# Shaping a nanobody against a bacterial DNA repair methyltransferase

The starting design is a 119-residue nanobody that sits against bacterial methylated-DNA--protein-cysteine methyltransferase, using all three CDRs and part of its framework.

Target sequence: MTYYKMIYHSPLGPLSLVADESGLRGAWFVGQKYFENGLSGQVIEASNPFLEQTAQLLDAYFASQDVDFSSLTLADAGTDFQKRVWSYLSQIPKGKTVTYGRIARDLDIASAQAVGGAVGRNPFSIIIPCHRVLGSQGQMTGYAGGLDKKLWLLNHEAAKIDRKK

Starting nanobody: DVQLVESGGGLVQAGGSLRLSCAASGFTISSYAMYWGRQAPGKGREWVSGINGGDGSTYYADSVKGRFTISRDNAKNTLYLQMNNLKPEDTALYYCARYDEDSEDNWYWGQGTQVTVSS

Predicted complex (target, then binder):
Amino acid sequence: MTYYKMIYHSPLGPLSLVADESGLRGAWFVGQKYFENGLSGQVIEASNPFLEQTAQLLDAYFASQDVDFSSLTLADAGTDFQKRVWSYLSQIPKGKTVTYGRIARDLDIASAQAVGGAVGRNPFSIIIPCHRVLGSQGQMTGYAGGLDKKLWLLNHEAAKIDRKK
Amino acid sequence: DVQLVESGGGLVQAGGSLRLSCAASGFTISSYAMYWGRQAPGKGREWVSGINGGDGSTYYADSVKGRFTISRDNAKNTLYLQMNNLKPEDTALYYCARYDEDSEDNWYWGQGTQVTVSS
Repeated sequence: MTYYKMIYHSPLGPLSLVADESGLRGAWFVGQKYFENGLSGQVIEASNPFLEQTAQLLDAYFASQDVDFSSLTLADAGTDFQKRVWSYLSQIPKGKTVTYGRIARDLDIASAQAVGGAVGRNPFSIIIPCHRVLGSQGQMTGYAGGLDKKLWLLNHEAAKIDRKK
Repeated sequence: DVQLVESGGGLVQAGGSLRLSCAASGFTISSYAMYWGRQAPGKGREWVSGINGGDGSTYYADSVKGRFTISRDNAKNTLYLQMNNLKPEDTALYYCARYDEDSEDNWYWGQGTQVTVSS
């Protein structure tokens, strides 16, 4: 398998963007847990159309534009279980959050711990929005890029804050 | 009956300090993640800091890290924000929030307390 890799420089630090000939394979913060996990082949430091498209969408995302990441073609990766969880995550709207327990209930999965494992192994940082998943009772936990990045991303996406005047 | 009542806001000179309080009733504060948020004139809403239920792990926005400290007193059921070395850009309405899974935006909010930092 031949992979193409570029480094995308974001306000949160460098992201490793990796694609194959079929689509985007991953987007990882350099230094995160499970960094570039599951790559089995030659990695070439060169662009391809999927990497260019991903960088353009990330530029728009960080410029606070409405971005539809579903327009990206993602390479087949992960187990069937992981892909079920990641598909759920992709449906969480900007400005909304869900808990690991809620995901487990909605997917009829007995173990919220198993959901947490799949969420933490998300290979598509930002693009599949695992930063929108909270622990029990709203706890900030479990982000492979670190909690400061998670808080930053939630602020960047800006949930509506209802207050009375 | 869940209530969150913020206090401790006011006018302060740059470089000064304020301590905000959020008195909670109708629930046990240590069972939830509790957050401080703010909204400045002409700017979007911003989460400033949070504290997890149980273990009390804390986290901060980059703009306040090293200057603000979130804490709670479980016996008084009260959340605090100690704000030091205040800057004019910290001027905002500050509010506390509790996670509410069933609400439309996942949060129950207090009314807020105004902080104004003069140069």

Numbering runs sequentially along each chain and follows no antibody scheme. CDR1 and CDR2 lie along the target's Q137–M140 loop, CDR3 covers target K96, T97, T99 and L134 and reaches R102 and R105, and the framework meets the target's C-terminal region.

All structures and binding effects here are predictions, and none has been measured. Each variant is built on and compared with the parent sequence, meaning the best design so far.

## 1. N52D

N52D is computed to be highly unfavorable. In CDR2, N52 rests against target Q139 and hydrogen-bonds to the M140 backbone, whereas the aspartate variant cannot be placed reliably. Aspartate keeps the shape but trades a hydrogen-bond donor for a charge, which probably suits that backbone poorly.

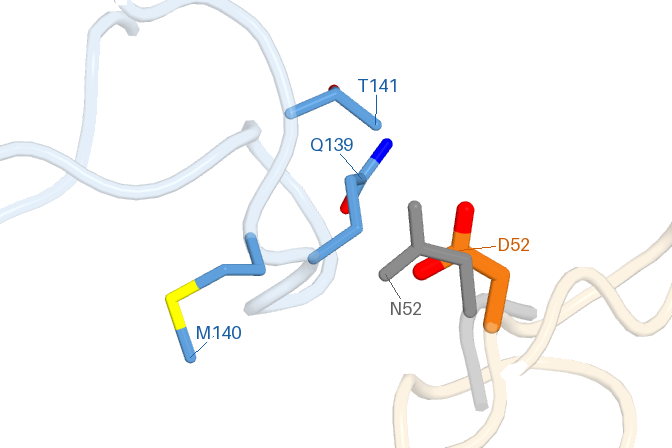
N52D beside target Q139, M140 and T141, with the old side chain gray, the new one orange and target residues blue. Throughout, dashed lines are the polar contacts of just the one model drawn; the text goes by what most predictions agree on, which may be fewer bonds.

## 2. N106K

With N106K, predicted binding is essentially unchanged, and the parent sequence stays. This CDR3 position gives up its hydrogen bonds to target T97 and brings a positive charge near target R102. The binder shifts, shedding some contacts while its W47 and Y59 gain packing with target L151 and L147, which may compensate.

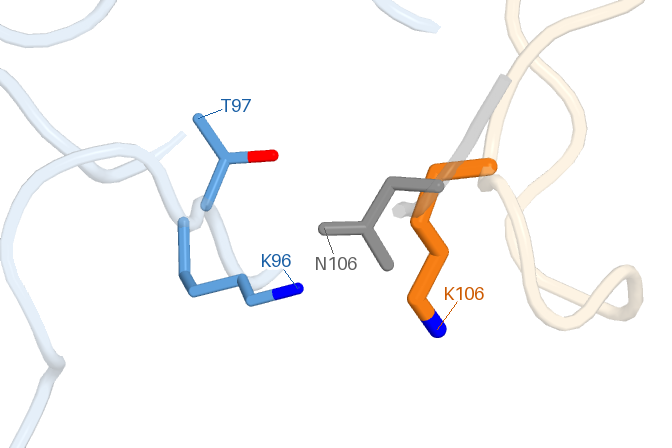
N106K with target K96 and T97.

## 3. A33H

The modelled interface deteriorates sharply with A33H. CDR1's A33 lies against target G138 and Q139, its backbone hydrogen-bonded to that of Q137. Histidine yields no dependable binding mode, suggesting there is too little room for a ring.

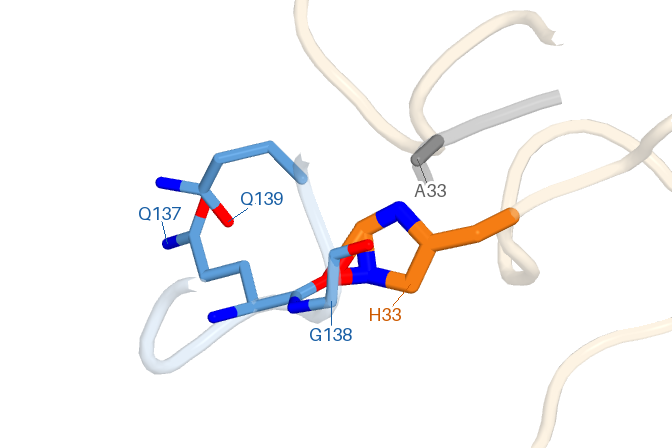
A33H with target Q137, G138 and Q139.

## 4. E101Y

E101Y underperforms badly in silico. The CDR3 glutamate forms salt bridges with R102 and R105 on a target helix, and with tyrosine the binder's placement becomes uncertain. Lost charge pairing is a likely cause, though added bulk may contribute.

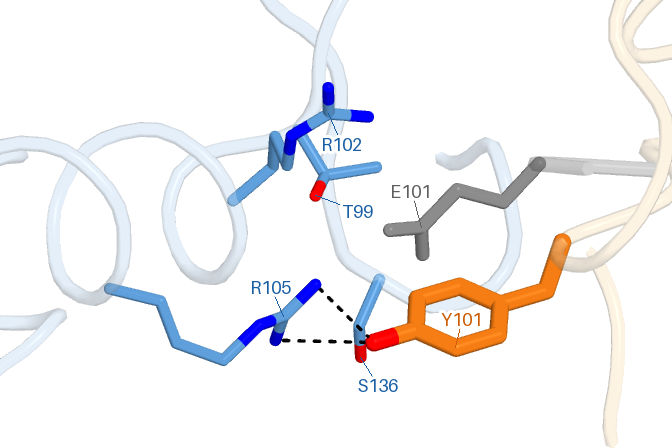
E101Y with target T99, R102, R105 and S136.

## 5. Y99S

For Y99S, predicted binding is much weaker. Binder Y99, in CDR3, packs against target T99, L134, Q137 and G138. Small, polar serine presumably cannot cover that patch, and no convincing complex emerges.

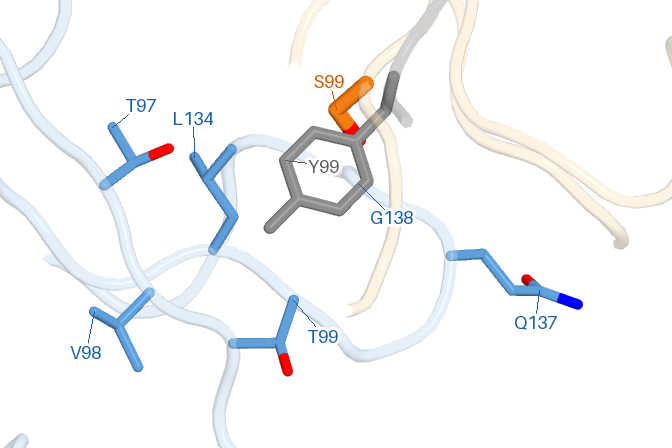
Y99S with target T99, L134, Q137 and G138.

## 6. Y32Q+G53L+E101Q

Y32Q+G53L+E101Q is computed to be unfavorable. Binder Q32 replaces packing against target Q137 with a hydrogen bond, and L53 reaches target Q137 and Q139, where glycine made little contact. Binder Q101, however, loses the salt bridges and only grazes target R105. That loss may outweigh the gains, but the effects cannot be separated.

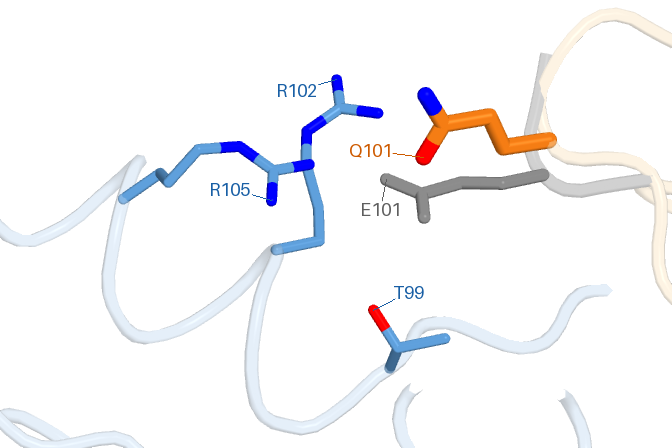
E101Q with target T99, R102 and R105.

## 7. S31R

S31R is neutral in silico and is not carried forward. Serine and arginine alike only brush target Q137, so this CDR1 position seems peripheral. Binder Y95 loses its packing with target R163 at no evident cost.

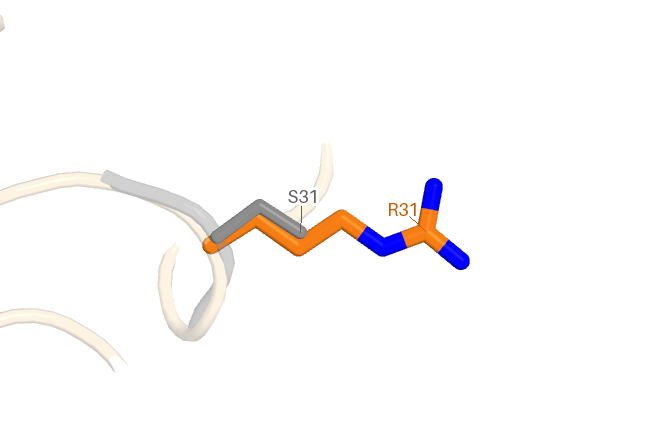
S31R, with no target residue near enough to draw.

## 8. Y35A+N52H+D105T

With Y35A+N52H+D105T, the modelled interface deteriorates severely. In the parent sequence, Y35 hydrogen-bonds to the target's G138 backbone and leans on M140, N52 holds the same loop, and D105 hardly meets target K96. The variant has no reliable placement, plausibly because its grip on the loop is disrupted, though no single mutation can be blamed.

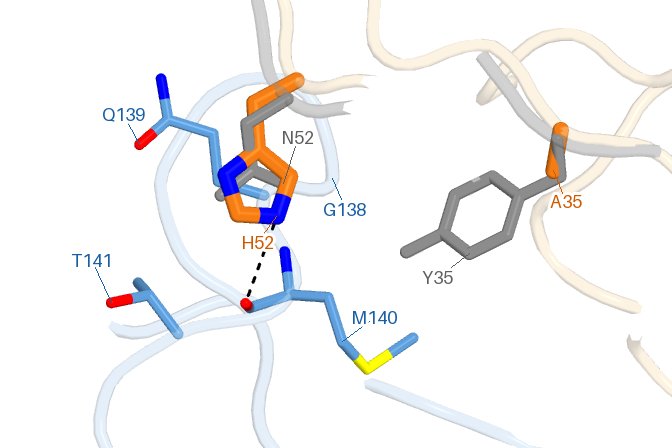
N52H and Y35A with target G138, Q139, M140 and T141.

## 9. Y99Q

Y99Q makes predicted binding far weaker. Glutamine hydrogen-bonds to target T97 and the G138 backbone, but lacks tyrosine's packing with target T99, L134 and Q137. Together with Y99S, this suggests that nonpolar coverage matters more here than added hydrogen bonds.

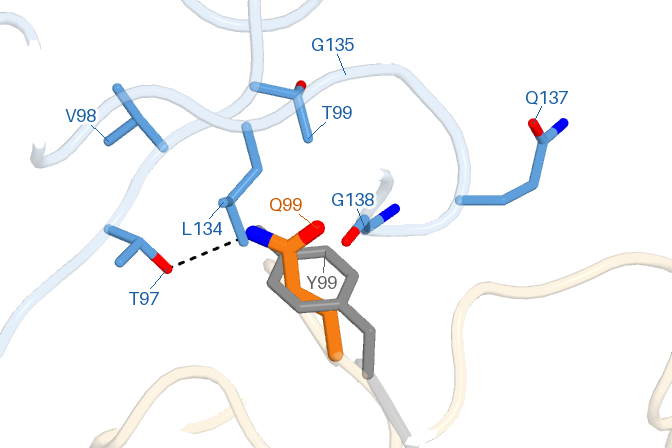
Y99Q with target T97, T99, L134 and G138.

## 10. A33V

A33V is computed to be strongly unfavorable. Alanine fits closely along target Q137–Q139, while valine gives no trustworthy complex. As histidine also does poorly, even modest extra bulk probably holds the two backbones apart.

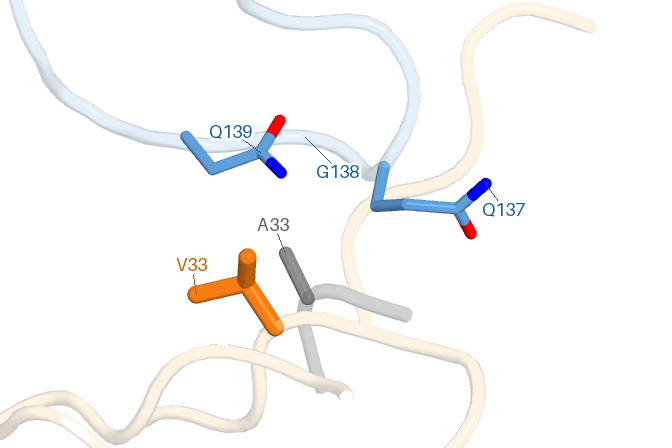
A33V with target Q137, G138 and Q139.

## 11. N52M+E104Q+N106H

N52M+E104Q+N106H underperforms in silico by a wide margin. The original residues hydrogen-bond to target M140, K96 and T97 respectively, and the variant finds no well-defined binding mode. E104 bonds through its backbone, so the lost asparagines are likelier causes, although neither is isolated here.

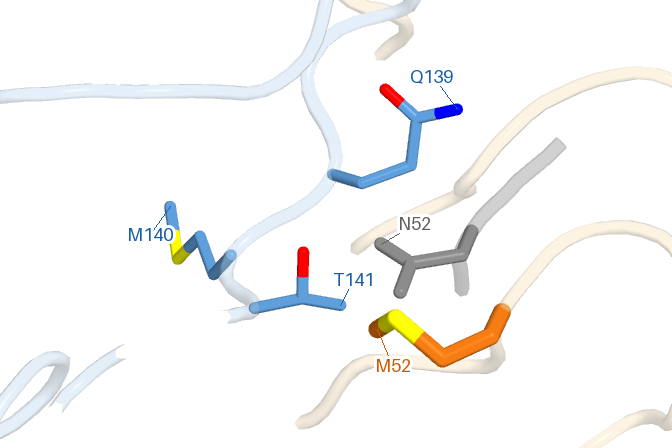
N52M with target Q139, M140 and T141.

## 12. G53H

G53H is computed to be favorable and enters the parent sequence. Glycine at this CDR2 position scarcely reaches target Q139, whereas histidine packs against it. Binder A33 gives up its own Q139 contact, but the ring apparently more than compensates.

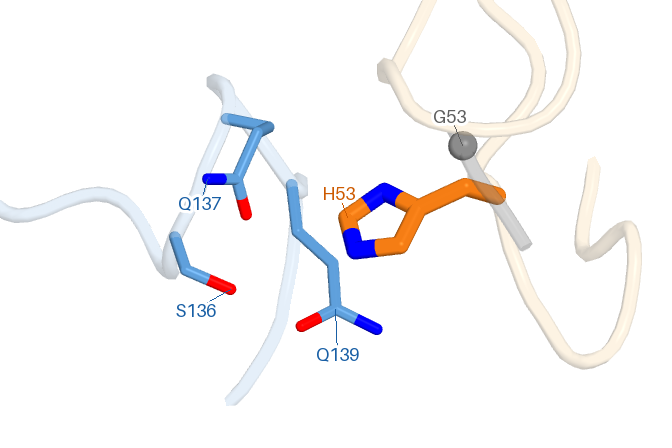
G53H with target S136, Q137 and Q139.

## 13. A33V+N52D+H53S

Predicted binding is much weaker for A33V+N52D+H53S. All three positions contact the target's Q137–M140 loop in the parent sequence, and the variant cannot be positioned with confidence. A33V and N52D are each damaging alone, so this says little about serine at 53.

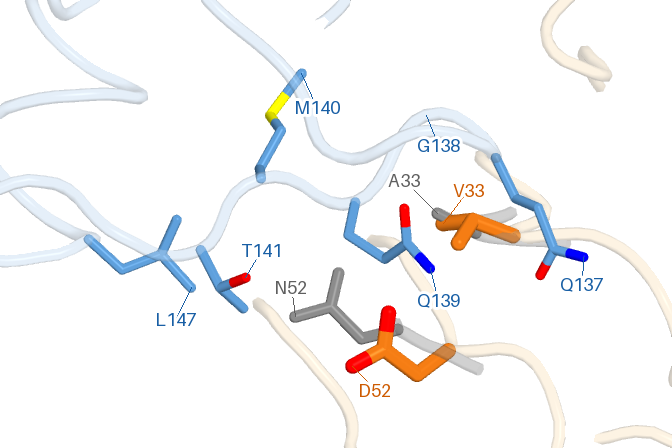
A33V and N52D along target Q137–T141.

## 14. G54P

G54P underperforms in silico. Neither residue at this CDR2 position contacts the target steadily, but binder H53 loses target Q139 and binder N106 loses its bond to the target's T97 backbone. Binder A33 and Y35 do gain contacts with target Q139 and M140. Proline restricts the backbone, so the cost may come indirectly from loop shape.

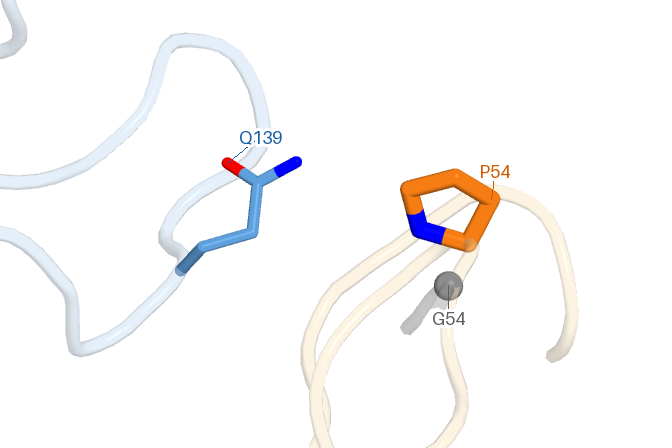
G54P with target Q139.

## 15. H53Y

The modelled interface improves with H53Y, which is carried forward. Tyrosine retains the packing with target Q139, extends it to Q137 and hydrogen-bonds to the S136 backbone, while its own backbone bonds to Q139. The longer, hydroxyl-tipped ring seems to span this loop better than histidine.

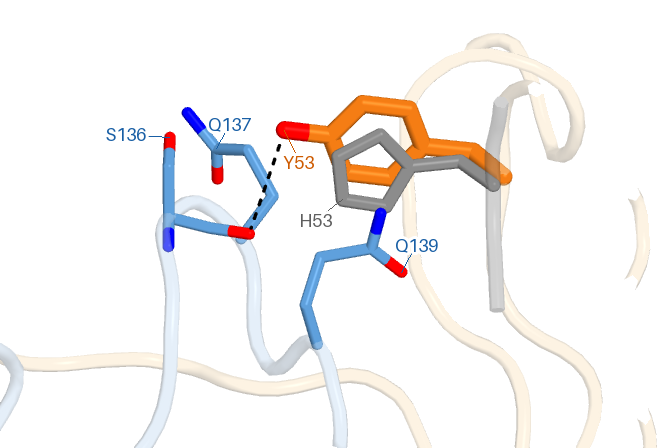
H53Y with target S136, Q137 and Q139.

## 16. G54P+Y99L+E104Y

G54P+Y99L+E104Y outperforms in silico and becomes the parent sequence. Where binder E104 offered a backbone hydrogen bond to target K96, Y104 lies against target P93, V98 and R102. Binder L99 preserves packing with target T99, L134 and G138, consistent with a need for nonpolar bulk, and P54 still makes no steady contact.

Elsewhere, framework R45 and E46 gain packing with target R163 and N155, while binder E101 loses its salt bridge to target R102 and Y53 its packing with target Q139. The new Y104 surface is a plausible source of the gain, but the credit belongs to the combination.

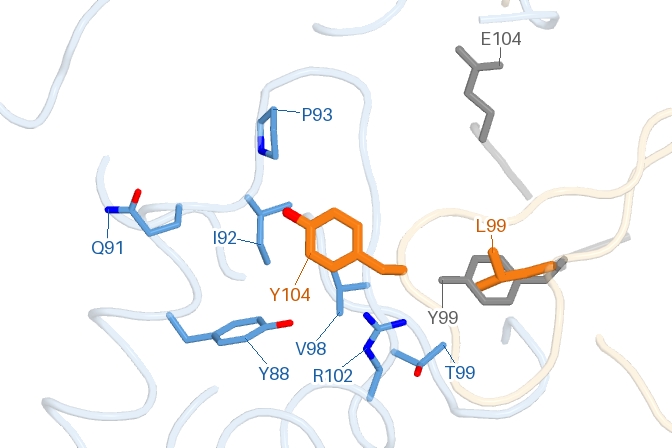
Y99L and E104Y with target P93, V98, T99 and R102.

## 17. D102S

D102S leaves predicted binding far weaker. In the current parent sequence, CDR3's D102 sits against target G101 and hydrogen-bonds to S136, with backbone bonds to target R105 and S136. Serine keeps no steady contact, and binder L99 also comes away from target T99 and L134, suggesting that aspartate anchors the surrounding loop.

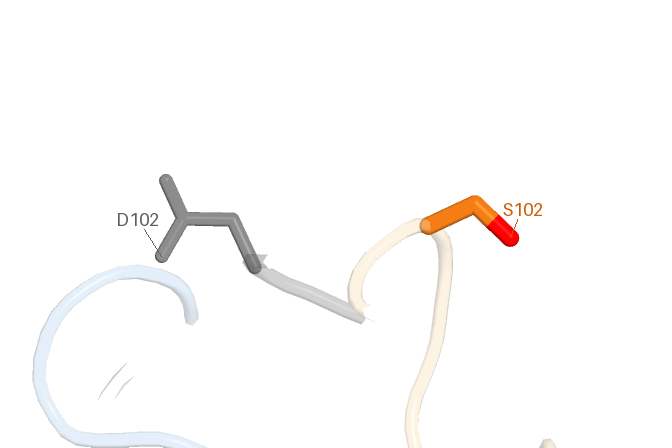
D102S, with the old binder laid onto the new pose and no target residue near enough to draw.

## 18. Y35K+N52S+Y59W

Y35K+N52S+Y59W is computed to be very unfavorable. Binder Y35, N52 and Y59 all meet target M140, and replacing them leaves no credible docking arrangement. The cluster probably matters, though each mutation's share is unknown.

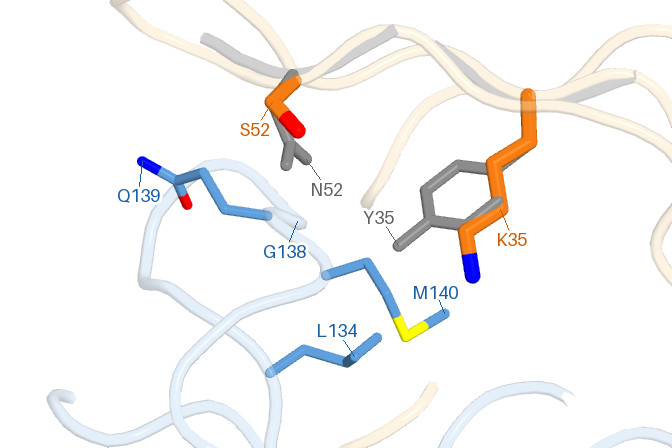
Y35K and N52S laid onto the earlier design's pose, with target L134, G138, Q139 and M140.

## The resulting design

Variant 16 is the best overall, carrying G53Y+G54P+Y99L+E104Y relative to the start. It far outperforms the starting design in silico, and its interface is predicted with confidence.

Final nanobody: DVQLVESGGGLVQAGGSLRLSCAASGFTISSYAMYWGRQAPGKGREWVSGINYPDGSTYYADSVKGRFTISRDNAKNTLYLQMNNLKPEDTALYYCARLDEDSYDNWYWGQGTQVTVSS

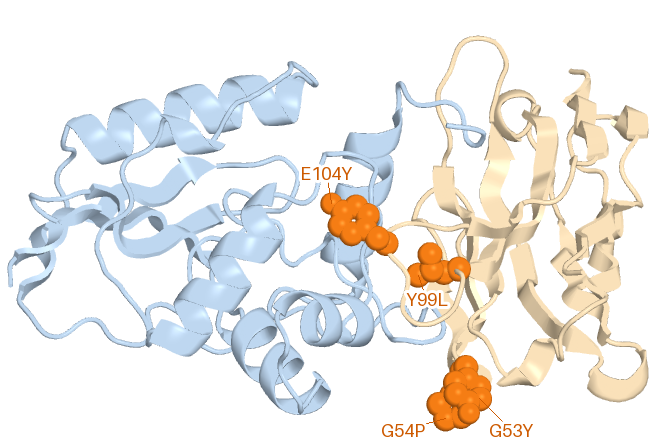
The whole final complex, with the target pale blue, the binder pale orange and side chains that differ from the start as orange spheres.

## What this target wants from a binder

The predictions favor a close fit along the target's S136–M140 loop: a small alanine at binder position 33, a neutral asparagine at 52 and an aromatic residue at 53, preferably tyrosine. Binder Y35 and Y59 complete the packing around target M140, although neither is tested alone.

In CDR3, they favor hydrophobic bulk at 99 over target L134, and aspartate at 102 beside target S136. Tyrosine at 104 fits against target P93 and V98, but its support comes only from the combination with L99 and P54. Glutamate is worth keeping at 101, where it pairs with target arginines at first and hydrogen-bonds to target Q137 in the final model. Framework R45, W47 and K65 also contact the target but are never varied.

The changes to avoid, by these predictions, are added bulk at binder position 33, a negative charge at 52, serine or glutamine at 99, removal of the acids at 101 or 102, and proline at 54 on its own.